# Fitting a nanobody to an F-box domain-containing protein

Our starting design is a 124-residue nanobody set against a largely helical surface of an F-box domain-containing protein from Lichtheimia ramosa. The structures are all models, so every effect on binding is a prediction rather than a measurement.

Target: MTWVALEELLETLESASAKGHHDQVLVDSTAACIQLTQLYVRFLDLRAKTLAIRGQFDRALDDTATMQQLAPTSALSYLREGYIHDMRGLRREAIRVYDQGLNQVSTEDPAYQLVVKAKSSSEEALNYRLDFMSRLPPDILSNIVPRFVGDAAISSAKVYPYLDVSRTWHRVIPTMTSLHFYFGSTTDFGSRT

Starting nanobody: DVQLVESGGGLVQPGGSLRLSCAYSGSGYSLASADWYRQAPGKERELVAGIVVYPDPDADSTNYADSVKGRFTISRDSAKNTVYLQMNSLKPEDTAVYYCNAVLLRGATYSSYWGQGTQVTVSS

The predicted pose of the binder on its target:
Amino acid sequence: MTWVALEELLETLESASAKGHHDQVLVDSTAACIQLTQLYVRFLDLRAKTLAIRGQFDRALDDTATMQQLAPTSALSYLREGYIHDMRGLRREAIRVYDQGLNQVSTEDPAYQLVVKAKSSSEEALNYRLDFMSRLPPDILSNIVPRFVGDAAISSAKVYPYLDVSRTWHRVIPTMTSLHFYFGSTTDFGSRT
Amino acid sequence: DVQLVESGGGLVQPGGSLRLSCAYSGSGYSLASADWYRQAPGKERELVAGIVVYPDPDADSTNYADSVKGRFTISRDSAKNTVYLQMNSLKPEDTAVYYCNAVLLRGATYSSYWGQGTQVTVSS
């Protein structure tokens, strides 16, 4: 629908209103409002997607919130917001939004199962991350790291020789979230300088 | 109108390979998800493999029935509007009619479509 065609429709309905054709005006203006709202939601979805790609997540989420207000039973906004959270690795937030969508979207909507699948994907990603961390040998690392670094005031001179001996563990240890706590801050390593 | 067409079925010996294709047509449609189902004679239709499509193809999520894990691979090519099922190490129990179900997005509306099916026969 072009802007010219939309303006012509509005003029037609204004003329019908002036002639007292109130039932026609109600039916046709309601249909136009529905279609314009659907177009607005489509533009918001494209903008939210583009903003998220550019890392402007707060602005993207403002747009998905507006989409949810305008079309609360449409899956589009919940899938868009959930994907934005998934892009950021915020799996719990994605799952929460998908659950919100499952409460609002009709089970007869073809997109209902898509929301179910998207939630399951985020749950699997969350469980994989937690399972990966739990499969690291924390008791072995706990026995190795404390023995080599000791409970003496940790200095970078005491830690570096042990990290150099195990190049594999040197690469793994800095990436583990729980062992990052064992080393405290990176300034302990930087104190050598 | 959307048309969804499966192809690539046929007769193959045990241990062989086939690649099924599921092509969708229609202006302005994009793939949101797809599933491959199969139905053997006298059995209920069962899910074989599924894919959830994301803007980054590396973020796509796939899932498989236990009976096909490690042998079958689902993938998509958005430029060709096609979903694939690569079937390796085929067994007689893989004999079935294979159906593609695609959820497509156009504008703000999701719609689900089924193909007519393609026969896969693994015989020895």

Numbering runs sequentially along each chain, without an antibody scheme. In CDR3, the binder's L105 rests on target L76, Y110 on target L76, L79, A111 and L114, and S112 on target P110. In CDR2, V52 touches target K117, Y54 target Y83, and P55 target K49 and Y83. D35 in CDR1 forms a salt bridge with target K117, and framework S61 hydrogen-bonds to target S121. Edits always name binder residues.

## 1. Positions 107, 110 and 111

Q: In CDR3, Y110 lies on target L76, L79, A111 and L114, while G107 grazes target R42 and S111 target P110. What follows G107->Q, Y110->W and S111->N?

A: The mutant is a much poorer predicted binder, with no reliable pose. Tryptophan may be too bulky here, but any of the edits could be responsible.

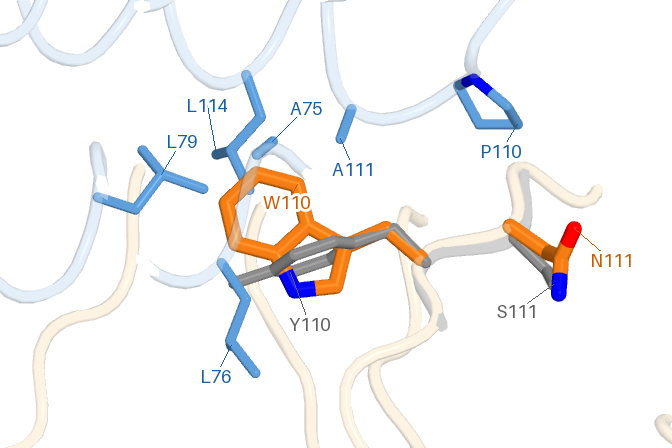
Y110->W and S111->N overlaid on the earlier pose near target L76, P110 and L114, with old side chains gray, new ones orange and target residues blue. Dashes in these pictures mark polar contacts in a single prediction; the text counts only contacts that most of the models share.

## 2. Position 112

Q: S112 sits against target P110. What does S112->V do?

A: It makes a far poorer predicted binder that finds no convincing placement. Valine's branched side chain may fit badly where the small, polar serine sits.

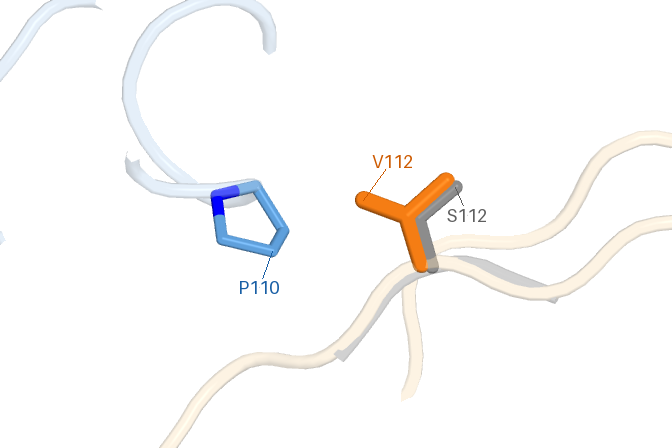
S112->V overlaid on the earlier pose beside target P110.

## 3. Positions 105, 107 and 111

Q: L105 leans on target L76, while G107 and S111 hardly reach the target. How do L105->R, G107->S and S111->Q fare?

A: Again we get a much poorer predicted binder without a dependable pose. Arginine brings positive charge to a hydrophobic contact near target R42, a plausible but unisolated cause.

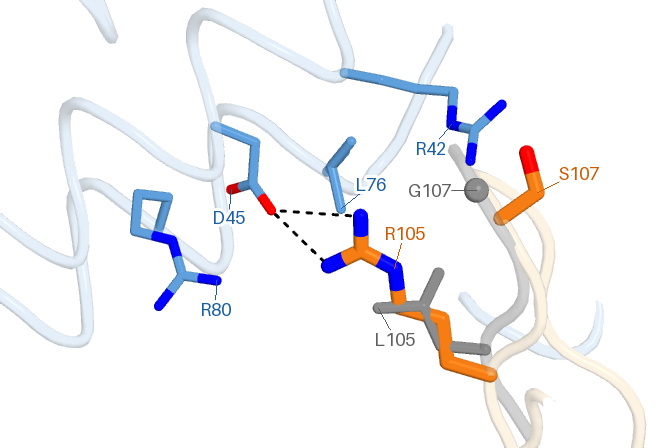
L105->R and G107->S with target R42, D45, L76 and R80.

## 4. Position 54

Q: In CDR2, Y54 rests on target Y83. What about Y54->W?

A: This is a better predicted binder and becomes the running best. W54 keeps target Y83 and adds A118, perhaps because its larger ring spans more surface. Binder V103 now meets target P110, and binder A108 touches target V41 and makes a backbone hydrogen bond to Q38. The gain comes despite losing the D35 salt bridge, the S61 hydrogen bond and P55's contact with target K49.

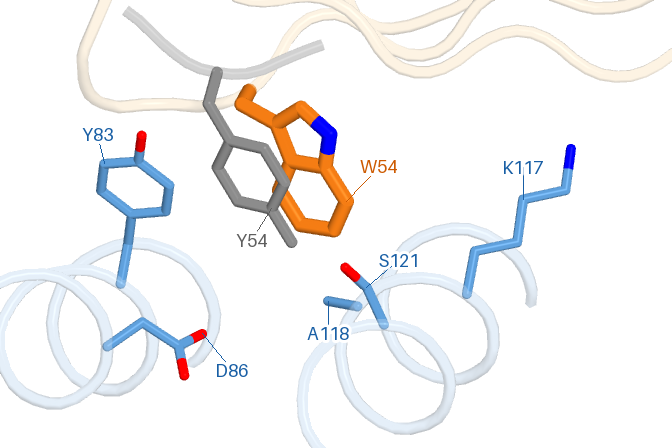
Y54->W among target Y83, K117 and A118.

## 5. Position 107

Q: G107 only brushes target Q38, R42 and L76. What does G107->L change?

A: The mutant is about as good a predicted binder, so glycine stays. L107 lies against target Q38 and L39 and makes a backbone hydrogen bond to R42, while binder A108 settles on target Q38. Why these additions bring no gain is unclear.

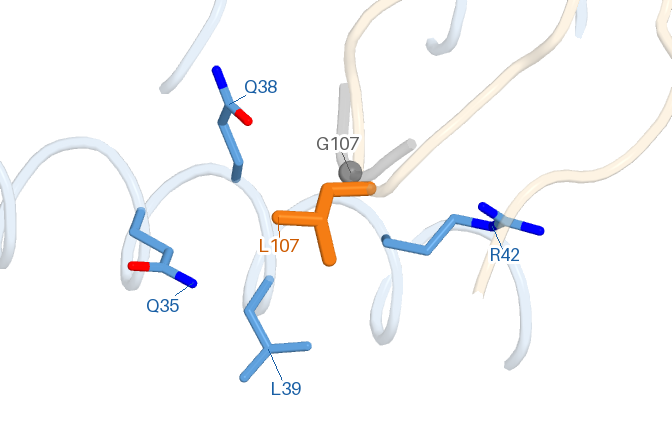
G107->L beside target Q38, L39 and R42.

## 6. Position 105

Q: L105 now contacts target R42 and L76. What happens with L105->A?

A: A far poorer predicted binder results, with no trustworthy pose. Alanine probably cannot cover target L76 and the hydrocarbon stem of R42 as leucine does.

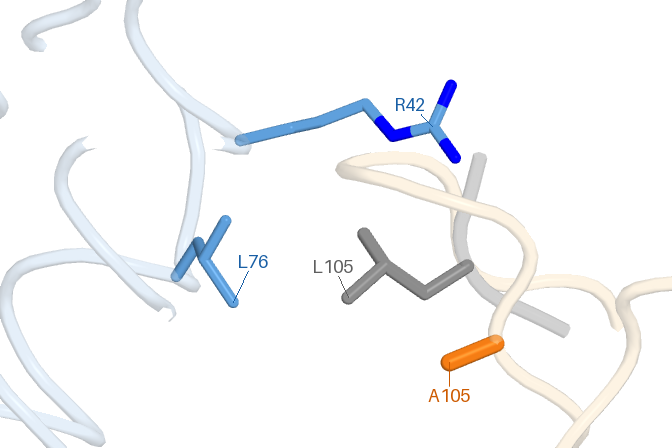
L105->A with target R42 and L76.

## 7. Position 103

Q: V103, in CDR3, touches target P110. How does V103->Y fare?

A: It is a much poorer predicted binder and cannot be placed with confidence. A tyrosine ring may need more room than this spot offers.

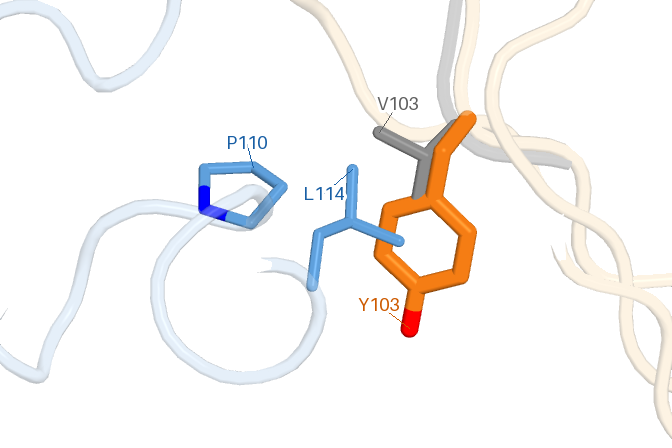
V103->Y overlaid on the earlier pose near target P110 and L114.

## 8. Position 56

Q: D56, in CDR2, scarcely meets target Y83. What comes of D56->Y?

A: We get a better predicted binder, and Y56 joins W54 in the running best. The new ring lies on target Y83 and M87, nonpolar surfaces that probably suit it better than a carboxylate. Binder P55 gains target R80, while binder V52 leaves target K117.

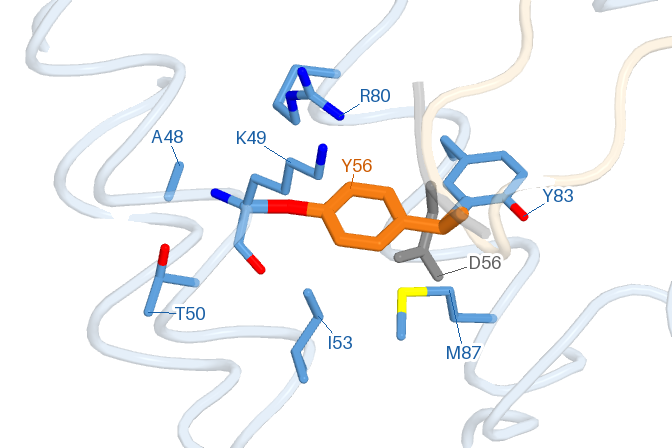
D56->Y near target R80, Y83 and M87.

## 9. Positions 57, 105 and 110

Q: P57 has no lasting contact, L105 touches target R42 and L76, and Y110 covers target A75, L76, A111 and L114. What do P57->S, L105->M and Y110->E do?

A: Together they make a far poorer predicted binder with no settled pose. Putting glutamate's charge on a hydrophobic patch is a likely cost, though the edits cannot be separated.

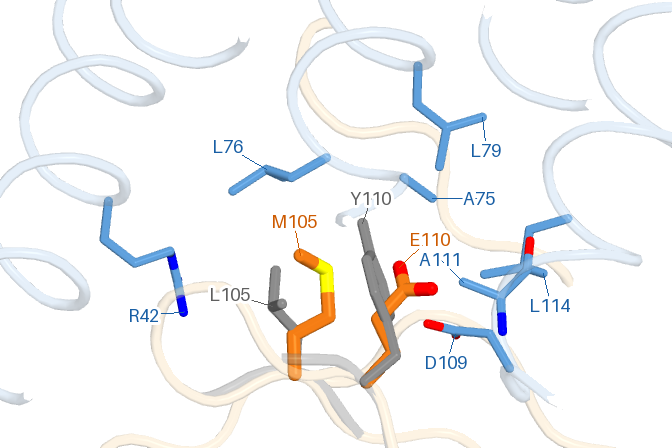
Y110->E and L105->M overlaid on the earlier pose near target R42, L76, A111 and L114.

## 10. Position 54

Q: In the running best, W54 rests on target A118. What about W54->F?

A: The mutant is a poorer predicted binder, and its pose shifts. F54 touches target Y83, D86, A118 and S121, and the D35 salt bridge returns. However, binder S30 loses a hydrogen bond to target R42, P55 leaves target R80, and V103 leaves target P110. In this setting, the smaller ring seems to favor a less useful seating.

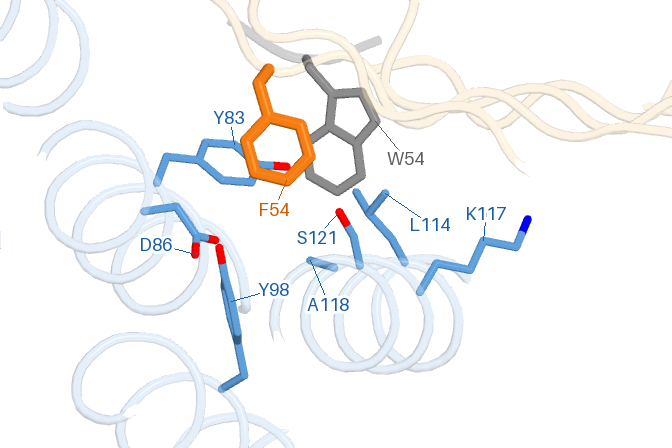
W54->F among target Y83, D86, A118 and S121.

## 11. Positions 56, 107 and 111

Q: Y56 lies on target Y83 and M87, while G107 and S111 make only glancing contact. What follows Y56->Q, G107->A and S111->Y?

A: This one is a much poorer predicted binder. Q56 keeps target M87 but loses Y83, A107 meets target R42, and Y111 still only grazes target P110. Binder S30 and L105 both lose target R42. Removing the ring at 56 may contribute, but that edit is not tested alone.

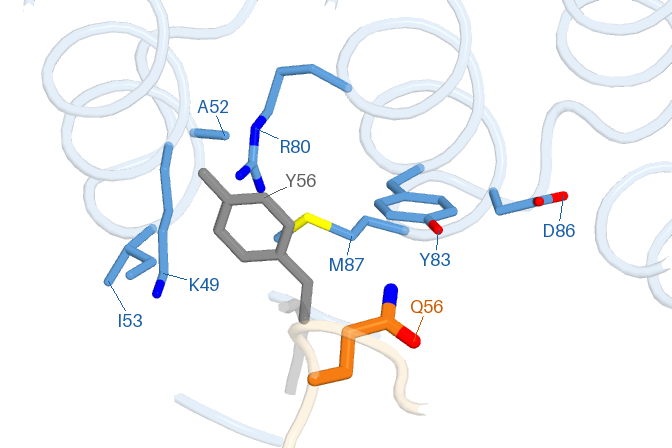
Y56->Q near target Y83 and M87.

## 12. Position 107

Q: G107 still skims target Q38, R42 and L76. What does G107->L do with Y56 present?

A: It is neither a better nor a poorer predicted binder, and is not kept. L107 makes the same contacts as before, while binder S30 loses its hydrogen bond to target R42. The position seems to tolerate leucine without rewarding it.

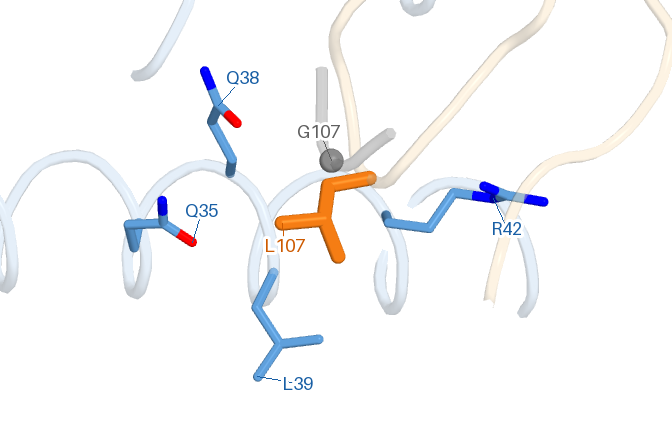
G107->L with target Q38, L39 and R42.

## 13. Positions 55, 107 and 109

Q: P55 sits on target R80 and Y83, G107 makes little contact, and T109 hydrogen-bonds to target Q38. How do P55->Y, G107->Q and T109->H fare?

A: The result is a far poorer predicted binder. Y55 moves to target K49, Q107 meets target R42, and H109 has no stable partner. Losing proline's rigidity or threonine's hydrogen bond could each matter.

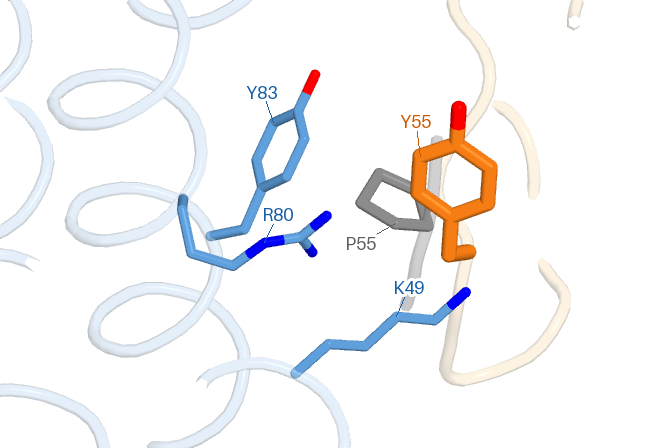
P55->Y near target K49, R80 and Y83.

## 14. Position 33

Q: S33, in CDR1, just brushes target L114. What happens with S33->V?

A: The mutant is a much poorer predicted binder, lacking a credible pose. So faint a contact does not explain this, though valine might disturb the binder's own loops.

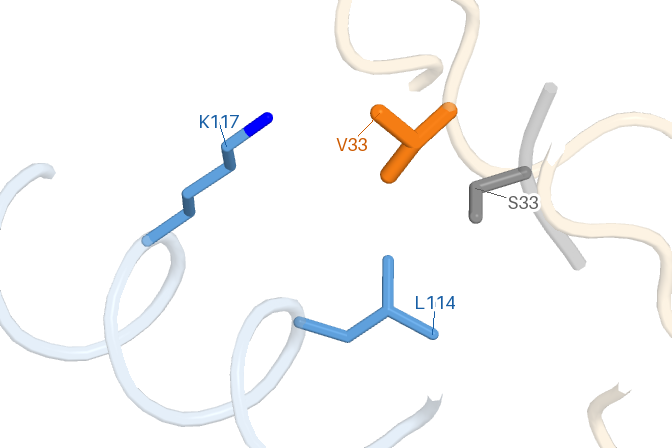
S33->V beside target L114 and K117.

## 15. Position 110

Q: Y110 covers target A75, L76, A111 and L114. What does Y110->F do?

A: Removing the hydroxyl gives a poorer predicted binder. F110 keeps those contacts except target A75. Binder W54 moves from target A118 to L76 and L79, and the D35 salt bridge returns, while S30 loses target R42 and P55 loses target R80. The cost may lie in this wider rearrangement.

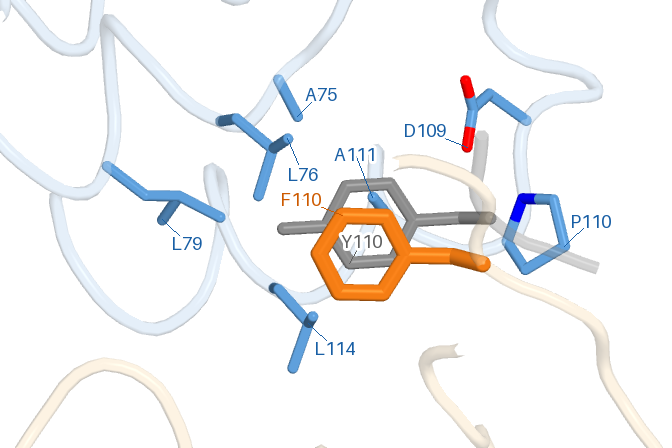
Y110->F among target A75, L76, A111 and L114.

## 16. Positions 56, 107 and 109

Q: Y56 rests on target Y83 and M87, G107 lightly touches the target, and T109 bonds to target Q38. What about Y56->D, G107->E and T109->G?

A: They yield a far poorer predicted binder with no reliable placement. Undoing the earlier gain at 56 probably hurts, and removing threonine's hydroxyl may add to it.

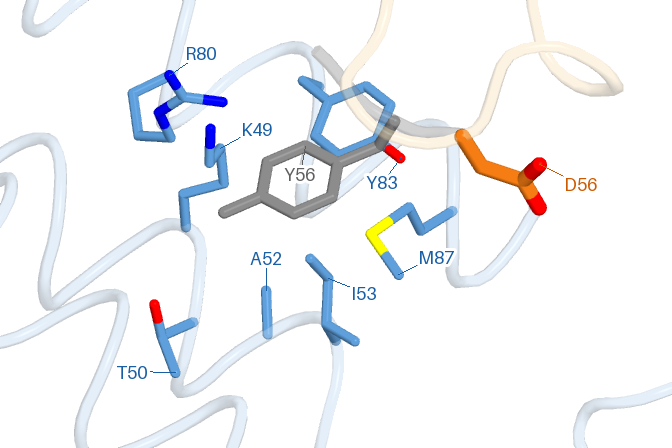
Y56->D near target R80, Y83 and M87.

## 17. Positions 54, 57 and 110

Q: W54 touches target A118, P57 has no lasting partner, and Y110 covers target A75, L76, A111 and L114. What follows W54->F, P57->F and Y110->F?

A: This mutant is a better predicted binder and becomes the running best. F57 reaches target K49, A52, I53, Y83 and M87, while Y56 gives up M87. F54 relocates to target D45, L76, L79 and R80, and F110 keeps the tyrosine's contacts. The edits at 54 and 110 each hurt alone, so F57 may support a seating that suits them both, although it is never tested by itself.

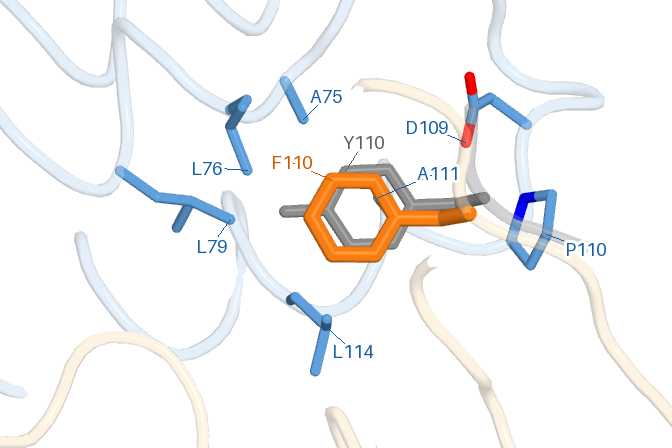
Y110->F with target A75, L76, L79, A111 and L114.

## What this target wants

The overall best is mutant 17, a far better predicted binder than the start. Its net edits are Y54->F, D56->Y, P57->F and Y110->F.

Final nanobody: DVQLVESGGGLVQPGGSLRLSCAYSGSGYSLASADWYRQAPGKERELVAGIVVFPYFDADSTNYADSVKGRFTISRDSAKNTVYLQMNSLKPEDTAVYYCNAVLLRGATFSSYWGQGTQVTVSS

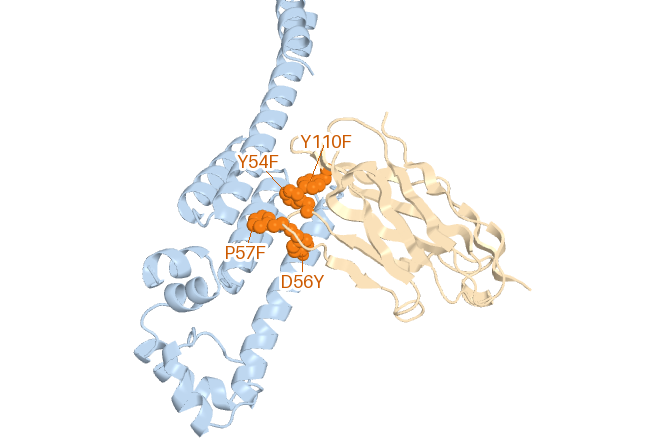
The final complex, with the target pale blue, the binder pale orange and side chains that differ from the start as orange spheres.

The predictions favor an aromatic CDR2 spread across the target's helices. Binder F54 covers target L76, L79 and R80, Y56 rests on target Y83, and F57 extends over target A52, I53 and M87. Among them, P55 lies on target L79, R80 and Y83, with a backbone hydrogen bond to R80.

In CDR3, they favor leucine at 105 against target R42 and L76, and an aromatic ring at 110 over target A75, L76, A111 and L114. Compact V103 and S112 meet target P110, while binder A108 and T109 hydrogen-bond to target Q38. Position 107 accepts glycine or leucine.

The predictions argue against shortening L105, placing tyrosine at 103 or valine at 33 or 112 and, less certainly, putting charge on the hydrophobic contacts. The salt bridge to target K117 appears dispensable. Phenylalanine at 54 and 110 is favored only in the combination that includes F57, so these positions are best judged together.